# Mutating a nanobody against a 3D domain-containing protein

The target is a 3D domain-containing protein from Negativicutes, possibly just one domain of it: MKQILKHGIMMAVFFQLLNCSAYTHTGNPTASGVYPTEGMAASDHLPFGSVVTLPDGRELVVTDRFGGGYSDRLDIFMDSVSDCWEFGRQWLKCRVVTPNA

The starting nanobody, numbered sequentially like the target: QVKLEESGGGSVQTGGSLRLTCAASGRTSSIYMDGWFRQAPGKEREFVSGINRRNGDTGYADSVKGRFTISRDNAKNTVDLQMNSLKPEDTAIYYCAARPKLSGIPDLLGELYWGQGTQVTVSS

Structure prediction before any mutation:
Amino acid sequence: MKQILKHGIMMAVFFQLLNCSAYTHTGNPTASGVYPTEGMAASDHLPFGSVVTLPDGRELVVTDRFGGGYSDRLDIFMDSVSDCWEFGRQWLKCRVVTPNA
Amino acid sequence: QVKLEESGGGSVQTGGSLRLTCAASGRTSSIYMDGWFRQAPGKEREFVSGINRRNGDTGYADSVKGRFTISRDNAKNTVDLQMNSLKPEDTAIYYCAARPKLSGIPDLLGELYWGQGTQVTVSS
């Protein structure tokens, strides 16, 4: 685990193997209070504002929870029904940047 | 639990039509998306079509756009796939799937519910 200073805040940087899935519009705002858009994700173990980078370079900001208490899952918001179903569920080695407690 | 049961499969000639139905029973209130998948011999299961129960949005694989239509009947708790202009390459076992919300009942093996599959055969 590597620590860096960004905008005056100590940040933890690490890789984590995450079981990634996708979700789409439920009609509700995210757990952090904003409505979901592309580039957002749900995590039960990462603080809001954490940035998760997928192997393909996509950066996602954690804004939501999905309930269940998993420490190794990420649910990626996607606007499209097709994109959600075609993504399915896959293990991905992700780069995580999160505020250090 | 949720049980999914497909019907409507069968054999047709190229250019024909079939309508598949997926009936859901059990604790279906947690389900927010329905989908259809298919698997041809020797190939991986692939996405065909999906529908969001909450807002009605639909999606289709490129290979079926304009030929297949997904719809849902809330009163019957069924999801249909109308398949028109069928081709031999549409031959496969078709499975319906249901996706519950991730919140609620944790089930590591069964986050998706699957039907048993129904055979569709399109002859030239």
């Amino acid at each position: 685990m590597k620590q860096i200073l960004k905008h005056g805040i100590m940040m933890a940087v690490f890789f984590q193997l995450l079981n990634c899935s996708a979700y789409t519009h439920t009609g509700n705002p995210t757990a952090s209070g904003v409505y979901p858009t592309e580039g957002m994700a749900a995590s039960d173990h990462l603080p809001f504002g954490s940035v998760v980078t997928l192997p393909d370079g996509r950066e996602l900001v954690v804004t939501d929870r999905f309930g269940g208490g998993y420490s190794d899952r990420l649910d990626i918001f996607m606007d499209s029904v097709s994109d959600c179903w075609e993504f399915g569920r896959q293990w991905l080695k992700c780069r995580v940047v999160t505020p250090n407690a | 639990q949720v049980k999914l049961e497909e019907s409507g499969g069968g054999s047709v000639q190229t250019g024909g039509s079939l309508r598949l139905t997926c009936a859901a029973s059990g604790r279906t209130s947690s389900i927010y998306m329905d989908g259809w998948f298919r698997q041809a011999p020797g190939k991986e299961r692939e996405f065909v079509s999906g529908i969001n129960r909450r807002n009605g949005d639909t999606g289709y694989a490129d290979s079926v756009k304009g030929r297949f239509t997904i719809s849902r009947d809330n009163a019957k708790n069924t999801v249909d796939l109308q398949m028109n202009s069928l081709k031999p390459e549409d031959t496969a076992i078709y499975y319906c799937a249901a996706r519950p919300k991730l919140s609620g009942i944790p089930d590591l093996l069964g986050e998706l519910y699957w039907g048993q599959g129904t055979q569709v055969t399109v002859s030239s």

All structures and binding changes here are a computational model's predictions, not experimental observations.

## Step 1: Leucine in place of Met33, tyrosine in place of Arg54

Predicted binding is improved, and this pair becomes the parent. In CDR1, leucine keeps methionine's packing on target Thr24 and Trp85 and trades Cys84 for Val81. In CDR2, arginine only grazed the target's His25 and Thr26, whereas tyrosine lies against both and Gly27, plausibly because a flat ring covers that loop well. Binder Asp107 also gains a salt bridge to target Arg73. Either mutation could be responsible.

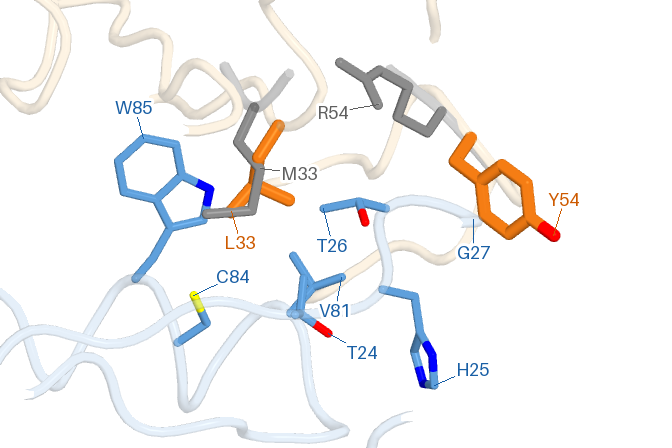
Leucine at 33 and tyrosine at 54 near target Thr24 to Gly27, Val81 and Trp85, with old side chains gray, new ones orange and target residues blue. The close-ups each come from a single predicted structure, whose polar contacts are dashed; some don't hold up in repeat predictions, and the text doesn't count them.

## Step 2: Phenylalanine in place of Tyr32, alanine in place of Leu102

The variant scores far below the parent, with no reliable pose. Tyr32 in CDR1 had packed along target Thr24, His25 and Thr26 and hydrogen-bonded to the Thr24 backbone, while Leu102 in CDR3 rested on target Phe66. Removing a hydroxyl and trimming a hydrophobic side chain may weaken both sites.

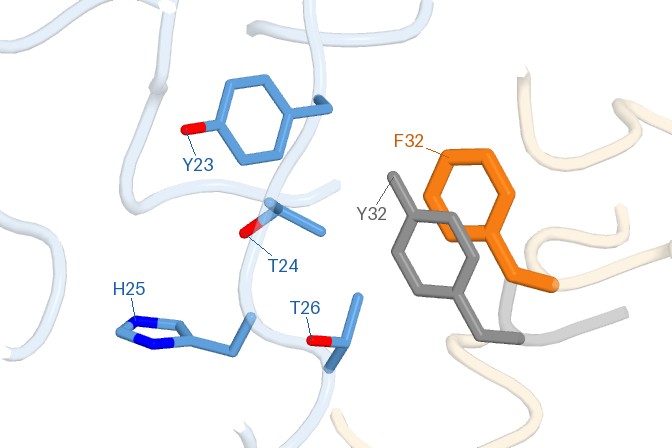
Phenylalanine at 32 beside target Tyr23 to Thr26.

## Step 3: Valine in place of Asp34, glutamine in place of Glu111

Here the predicted effect is strongly negative. CDR1's Asp34 made a backbone hydrogen bond to target Trp85, which valine hardly reaches; branching near the backbone may disturb the local geometry. In CDR3, glutamine drops both glutamate's charge and its faint contact with target Arg89. Packing on target His25, Thr26 and Glu86 also thins.

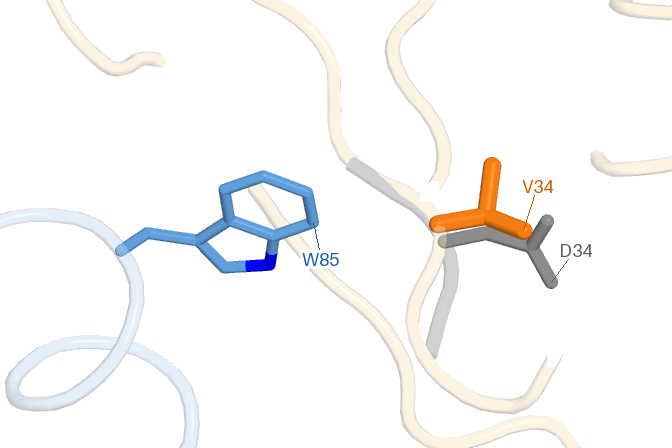
Valine at 34 beside target Trp85.

## Step 4: Asparagine in place of Asp57

This nanobody is much less likely to bind, by the model, and cannot be placed with confidence. Asp57 in CDR2 only brushed target His25 and Val81, so contacts do not explain the loss. Asparagine is nearly the same shape, suggesting that the charge matters, perhaps to the loop's own structure.

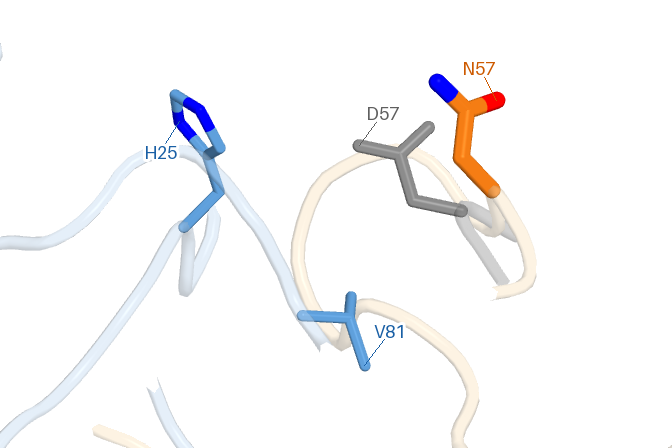
Asparagine at 57, laid onto the parent's pose, near target His25 and Val81.

## Step 5: Glycine in place of Leu33, tryptophan in place of Asp34

Predicted binding is sharply reduced, and no dependable pose emerges. Glycine removes the CDR1 side chain that spanned target Thr24, Val81 and Trp85. Next door, tryptophan adds a large ring where the binder's backbone bonded to target Trp85. A cavity, crowding or both could be the cause.

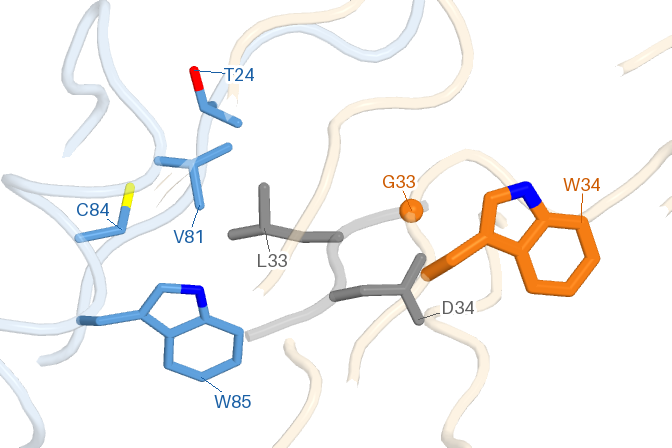
Glycine at 33 and tryptophan at 34 near target Thr24, Val81, Cys84 and Trp85.

## Step 6: Lysine in place of Arg99

The mutation scores above the parent and is carried forward. Both side chains at this CDR3 position hydrogen-bond to the backbone of target Ala22. Arginine also packed on target Tyr23 and paired with Asp75, whereas lysine packs on Trp85. Binder Asp107 loses its salt bridge to target Arg73 too. Fewer salt bridges hardly explain a gain, but the slimmer lysine may fit better beside the indole ring.

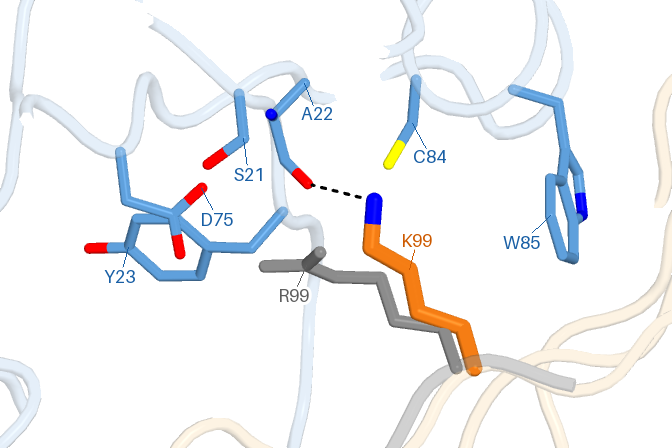
Lysine at 99 among target Ala22, Tyr23, Asp75 and Trp85.

## Step 7: Serine in place of Gly59, leucine in place of Lys99

The model makes binding far less likely and finds no convincing pose. Leucine's side chain cannot replace lysine's hydrogen bond to the backbone of target Ala22. Gly59 in CDR2 lay just within reach of target Val81 and Ser82, where even serine may be too large.

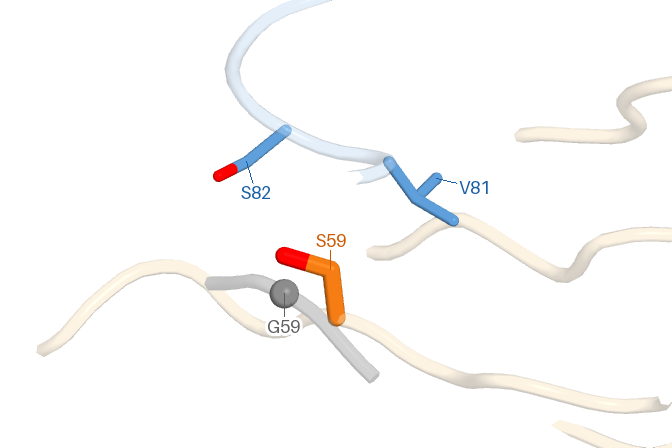
Serine at 59 near target Val81 and Ser82.

## Step 8: Arginine in place of Ser103, valine in place of Leu112

The predicted effect is positive, and both CDR3 mutations enter the parent. Serine scarcely met target Phe66. Arginine forms a salt bridge with target Asp64, hydrogen-bonds to the Pro29 and Arg65 backbones, and packs on Ala31 and Arg65. It also takes over from binder Gly104 a backbone-to-backbone bond with target Phe66.

Valine packs on target Trp85 as leucine did, and binder Leu102 and Leu109 gain target Tyr23 and Gly67, respectively. Arginine's reach and multiple donors make it the likelier contributor, though it is not tested alone.

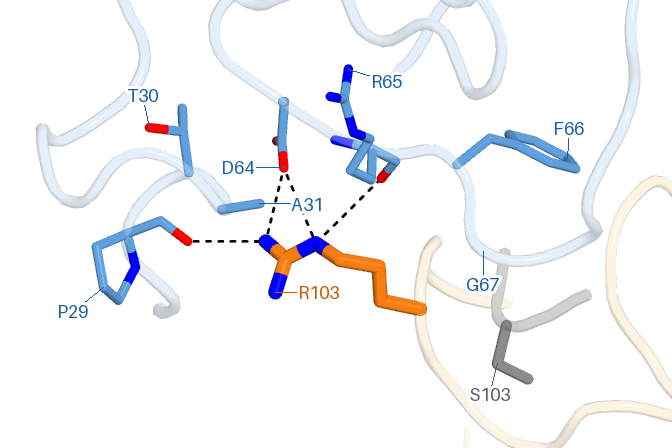
Arginine at 103 among target Pro29, Ala31, Asp64, Arg65 and Phe66.

## Step 9: Threonine in place of Tyr32, serine in place of Asn55

Predicted binding is reduced. Threonine has a hydroxyl but seems too short to stand in for tyrosine: the bond to target Thr24 disappears, leaving a light touch on Thr26. In CDR2, serine loses asparagine's marginal contact with target His25. Scattered CDR3 gains and losses accompany the change.

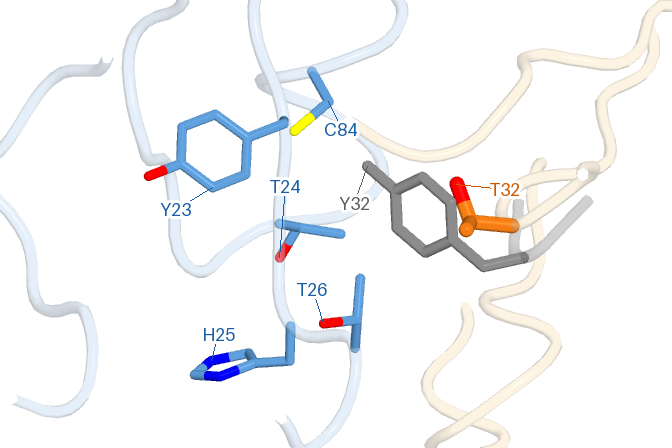
Threonine at 32 beside target Tyr23 to Thr26.

## Step 10: Threonine in place of Asn52, lysine in place of Arg103

This pair scores below the parent. Threonine in CDR2 gives up asparagine's hydrogen bond to the backbone of target His25. Lysine retains the salt bridge to target Asp64 and the backbone pairing with Phe66, but loses the bonds to Pro29 and Arg65. Charge alone may not replace arginine's guanidinium, although the mutation at 52 could equally explain the drop.

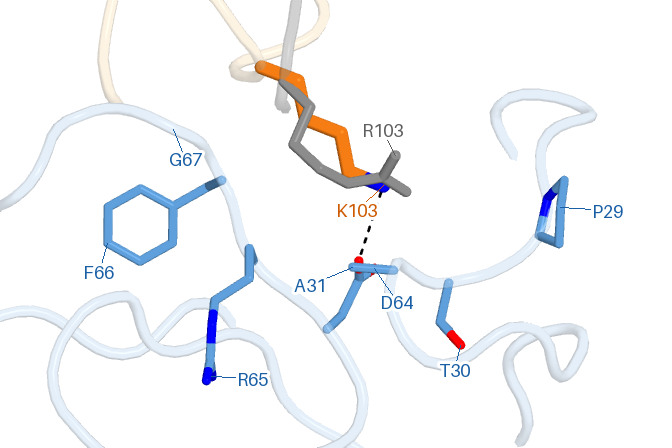
Lysine at 103 near target Pro29, Asp64, Arg65 and Phe66.

## Step 11: Alanine in place of Asp34, tryptophan in place of Leu102

The design is less likely to bind, by the model. Alanine preserves the backbone bond to target Trp85. Tryptophan keeps leucine's contacts with target Tyr23 and Phe66, adds Arg65 and hydrogen-bonds to Asp75. However, binder Arg103 loses its hold on target Ala31 and Arg65. The larger ring may displace its neighbor, or the missing aspartate may matter.

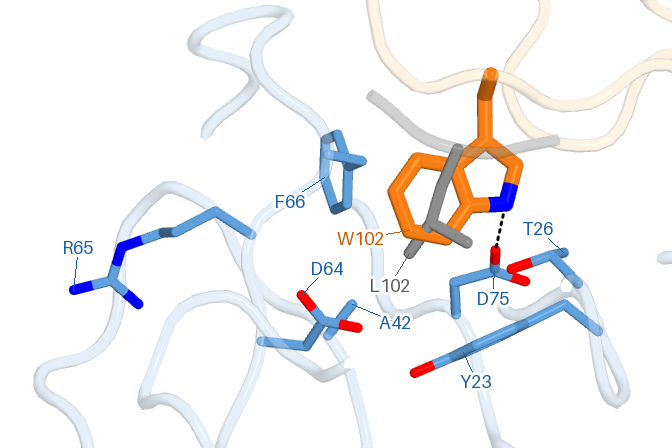
Tryptophan at 102 among target Tyr23, Arg65, Phe66 and Asp75.

## Step 12: Leucine in place of Tyr32

On its own, this mutation reduces predicted binding. Leucine only skims target Thr24 to Thr26 and loses the hydrogen bond. Binder Leu33 and Lys101 also slip off target Thr24 and Thr26, respectively. Hydrophobic bulk alone appears a poor match for this polar loop.

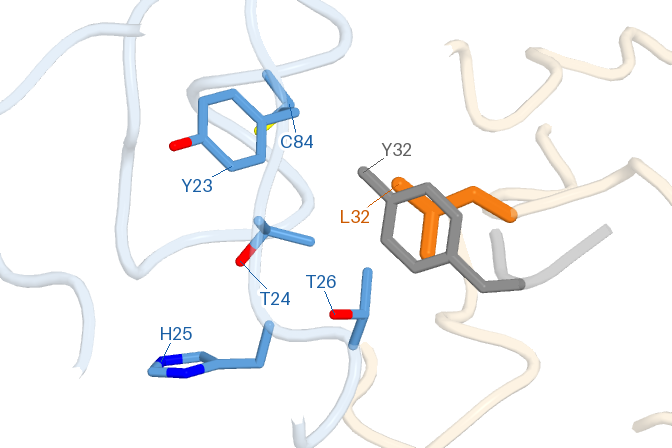
Leucine at 32 beside target Tyr23 to Thr26.

## Step 13: Glutamate in place of Gly50, valine in place of Gly110

The result scores far below the parent and has no trustworthy pose. Gly50 in CDR2 sat at the edge of target Val81 and Trp85, a nonpolar setting likely to disfavor a carboxylate. Gly110 in CDR3 made a backbone hydrogen bond to target Arg89, possibly in a conformation that valine resists.

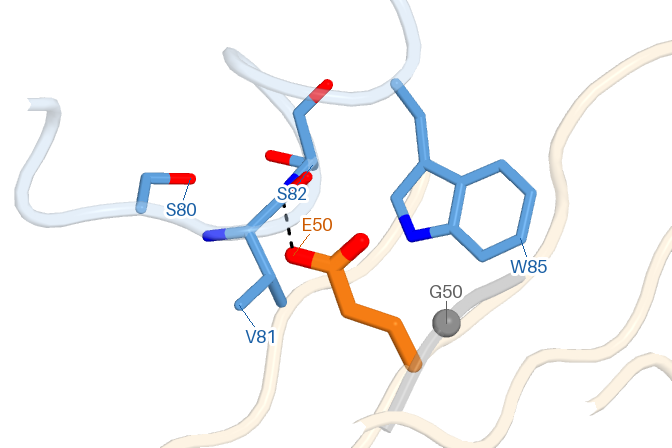
Glutamate at 50 near target Val81, Ser82 and Trp85.

## Step 14: Phenylalanine in place of Tyr32

The predicted effect is large and negative, so this mutation could by itself account for step 2. The ring packs on target Tyr23, Thr24 and Thr26, but loses His25 and the hydrogen bond to Thr24. Binder Arg103 also loses its bond to target Pro29. Tyrosine's hydroxyl probably helps seat the ring, though contacts do not explain why phenylalanine costs more than leucine.

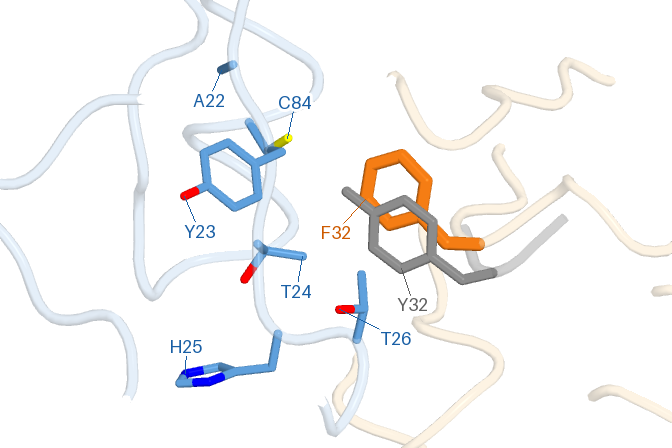
Phenylalanine at 32 beside target Ala22 to Thr26.

## Step 15: Lysine in place of Leu33, glutamate in place of Asp34

Predicted binding is greatly reduced, and the pose shifts. Lysine still packs on target Val81 and Trp85 but leaves Thr24, while glutamate keeps the backbone bond to Trp85. Binder Tyr32 and Tyr60 lose their bonds to target Thr24 and Ser82, and binder Lys99 approaches the like-charged target Arg89. A charge in leucine's hydrophobic site may drive the rearrangement.

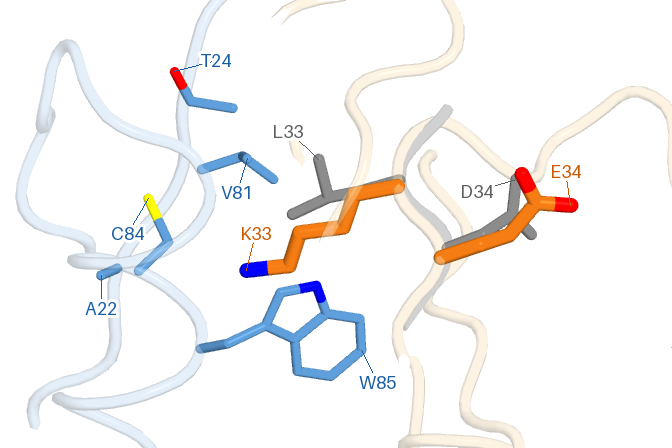
Lysine at 33 and glutamate at 34 near target Thr24, Val81 and Trp85.

## Step 16: Phenylalanine in place of Leu33, arginine in place of Gly35

By the model, binding becomes much less likely, and the pose is uncertain. Both CDR1 mutations add bulk beside target Trp85, which Leu33 packed against and Gly35 just reached. Overfilling that space is a plausible explanation.

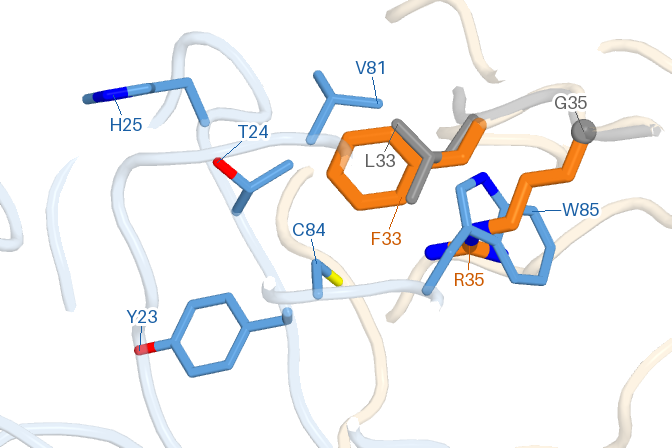
Phenylalanine at 33 and arginine at 35, laid onto the parent's pose, near target Thr24, Val81 and Trp85.

## Step 17: Arginine in place of Tyr32, serine in place of Asn52

This variant scores far below the parent. Arginine finds no lasting contact, and serine merely grazes target Val81. The hydrogen bonds from these positions to the target's Thr24 and His25 backbones are both gone, probably leaving that loop poorly held.

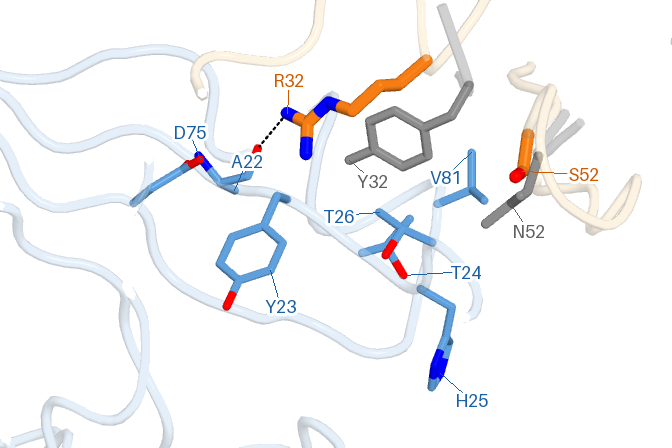
Arginine at 32 and serine at 52 near target Thr24 to Thr26 and Val81.

## Step 18: Leucine in place of Tyr32, proline in place of Gly110

The predicted effect is negative. Leucine again only skims the target's Thr24 loop, and proline, which constrains the backbone, loses the bond to target Arg89. Binder Asp107 gains target Tyr70, but binder Lys99 and Leu102 lose their contacts with target Ala22, Tyr23 and Phe66. Since leucine alone already reduces predicted binding, proline's share is unclear.

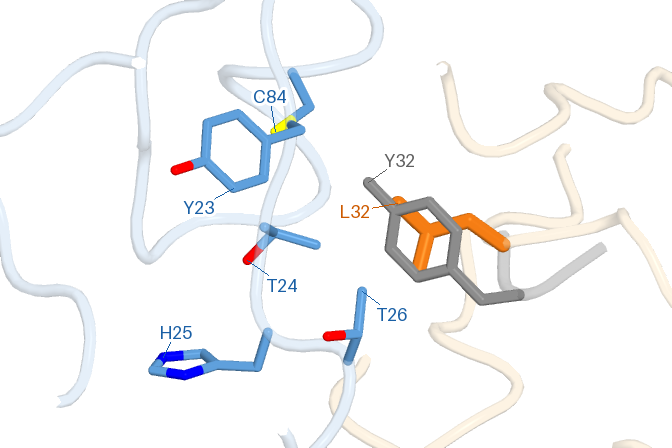
Leucine at 32 beside target Tyr23 to Thr26.

## The final design

The best design is the parent from step 8, carrying Leu33, Tyr54, Lys99, Arg103 and Val112. It scores far above the starting nanobody, with a confidently predicted interface.

Its sequence: QVKLEESGGGSVQTGGSLRLTCAASGRTSSIYLDGWFRQAPGKEREFVSGINRYNGDTGYADSVKGRFTISRDNAKNTVDLQMNSLKPEDTAIYYCAAKPKLRGIPDLLGEVYWGQGTQVTVSS

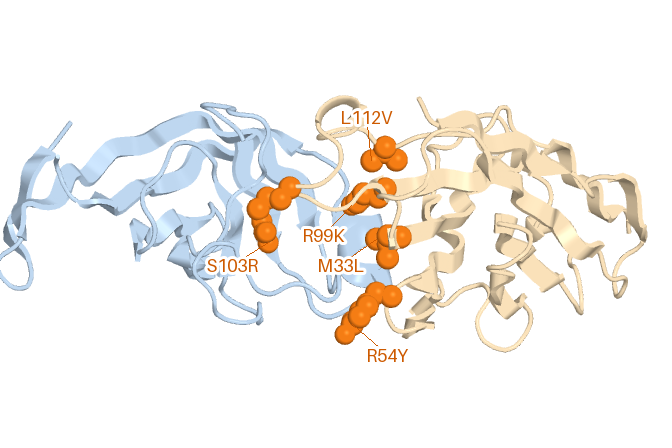
The final complex, with the target pale blue, the binder pale orange and mutated side chains as orange spheres.

## What this target wants

The predictions favor a snug, largely nonpolar surround for target Trp85, built from binder Leu33, Ala97, Val112, the chain of Lys99, and framework Phe37 and Phe47. Backbone hydrogen bonds from binder Asp34, Tyr60 and Gly110 hold target Trp85, Ser82 and Arg89, respectively.

Along target Ala22 to Gly27, they favor side chains that bond to exposed backbone or cover it: Lys99, Asn52, Tyr54 and especially Tyr32, where every replacement tried scores lower. At target Asp64 to Phe66, they favor arginine at binder 103, supplying charge and several donors, with leucine at 102.

Avoid replacing binder Tyr32 or neutralizing Asp57. Paired mutations also argue, less directly, against shortening Asn52, putting charge or a ring at 33, changing Asp34, and enlarging the glycines at 35, 50, 59 and 110.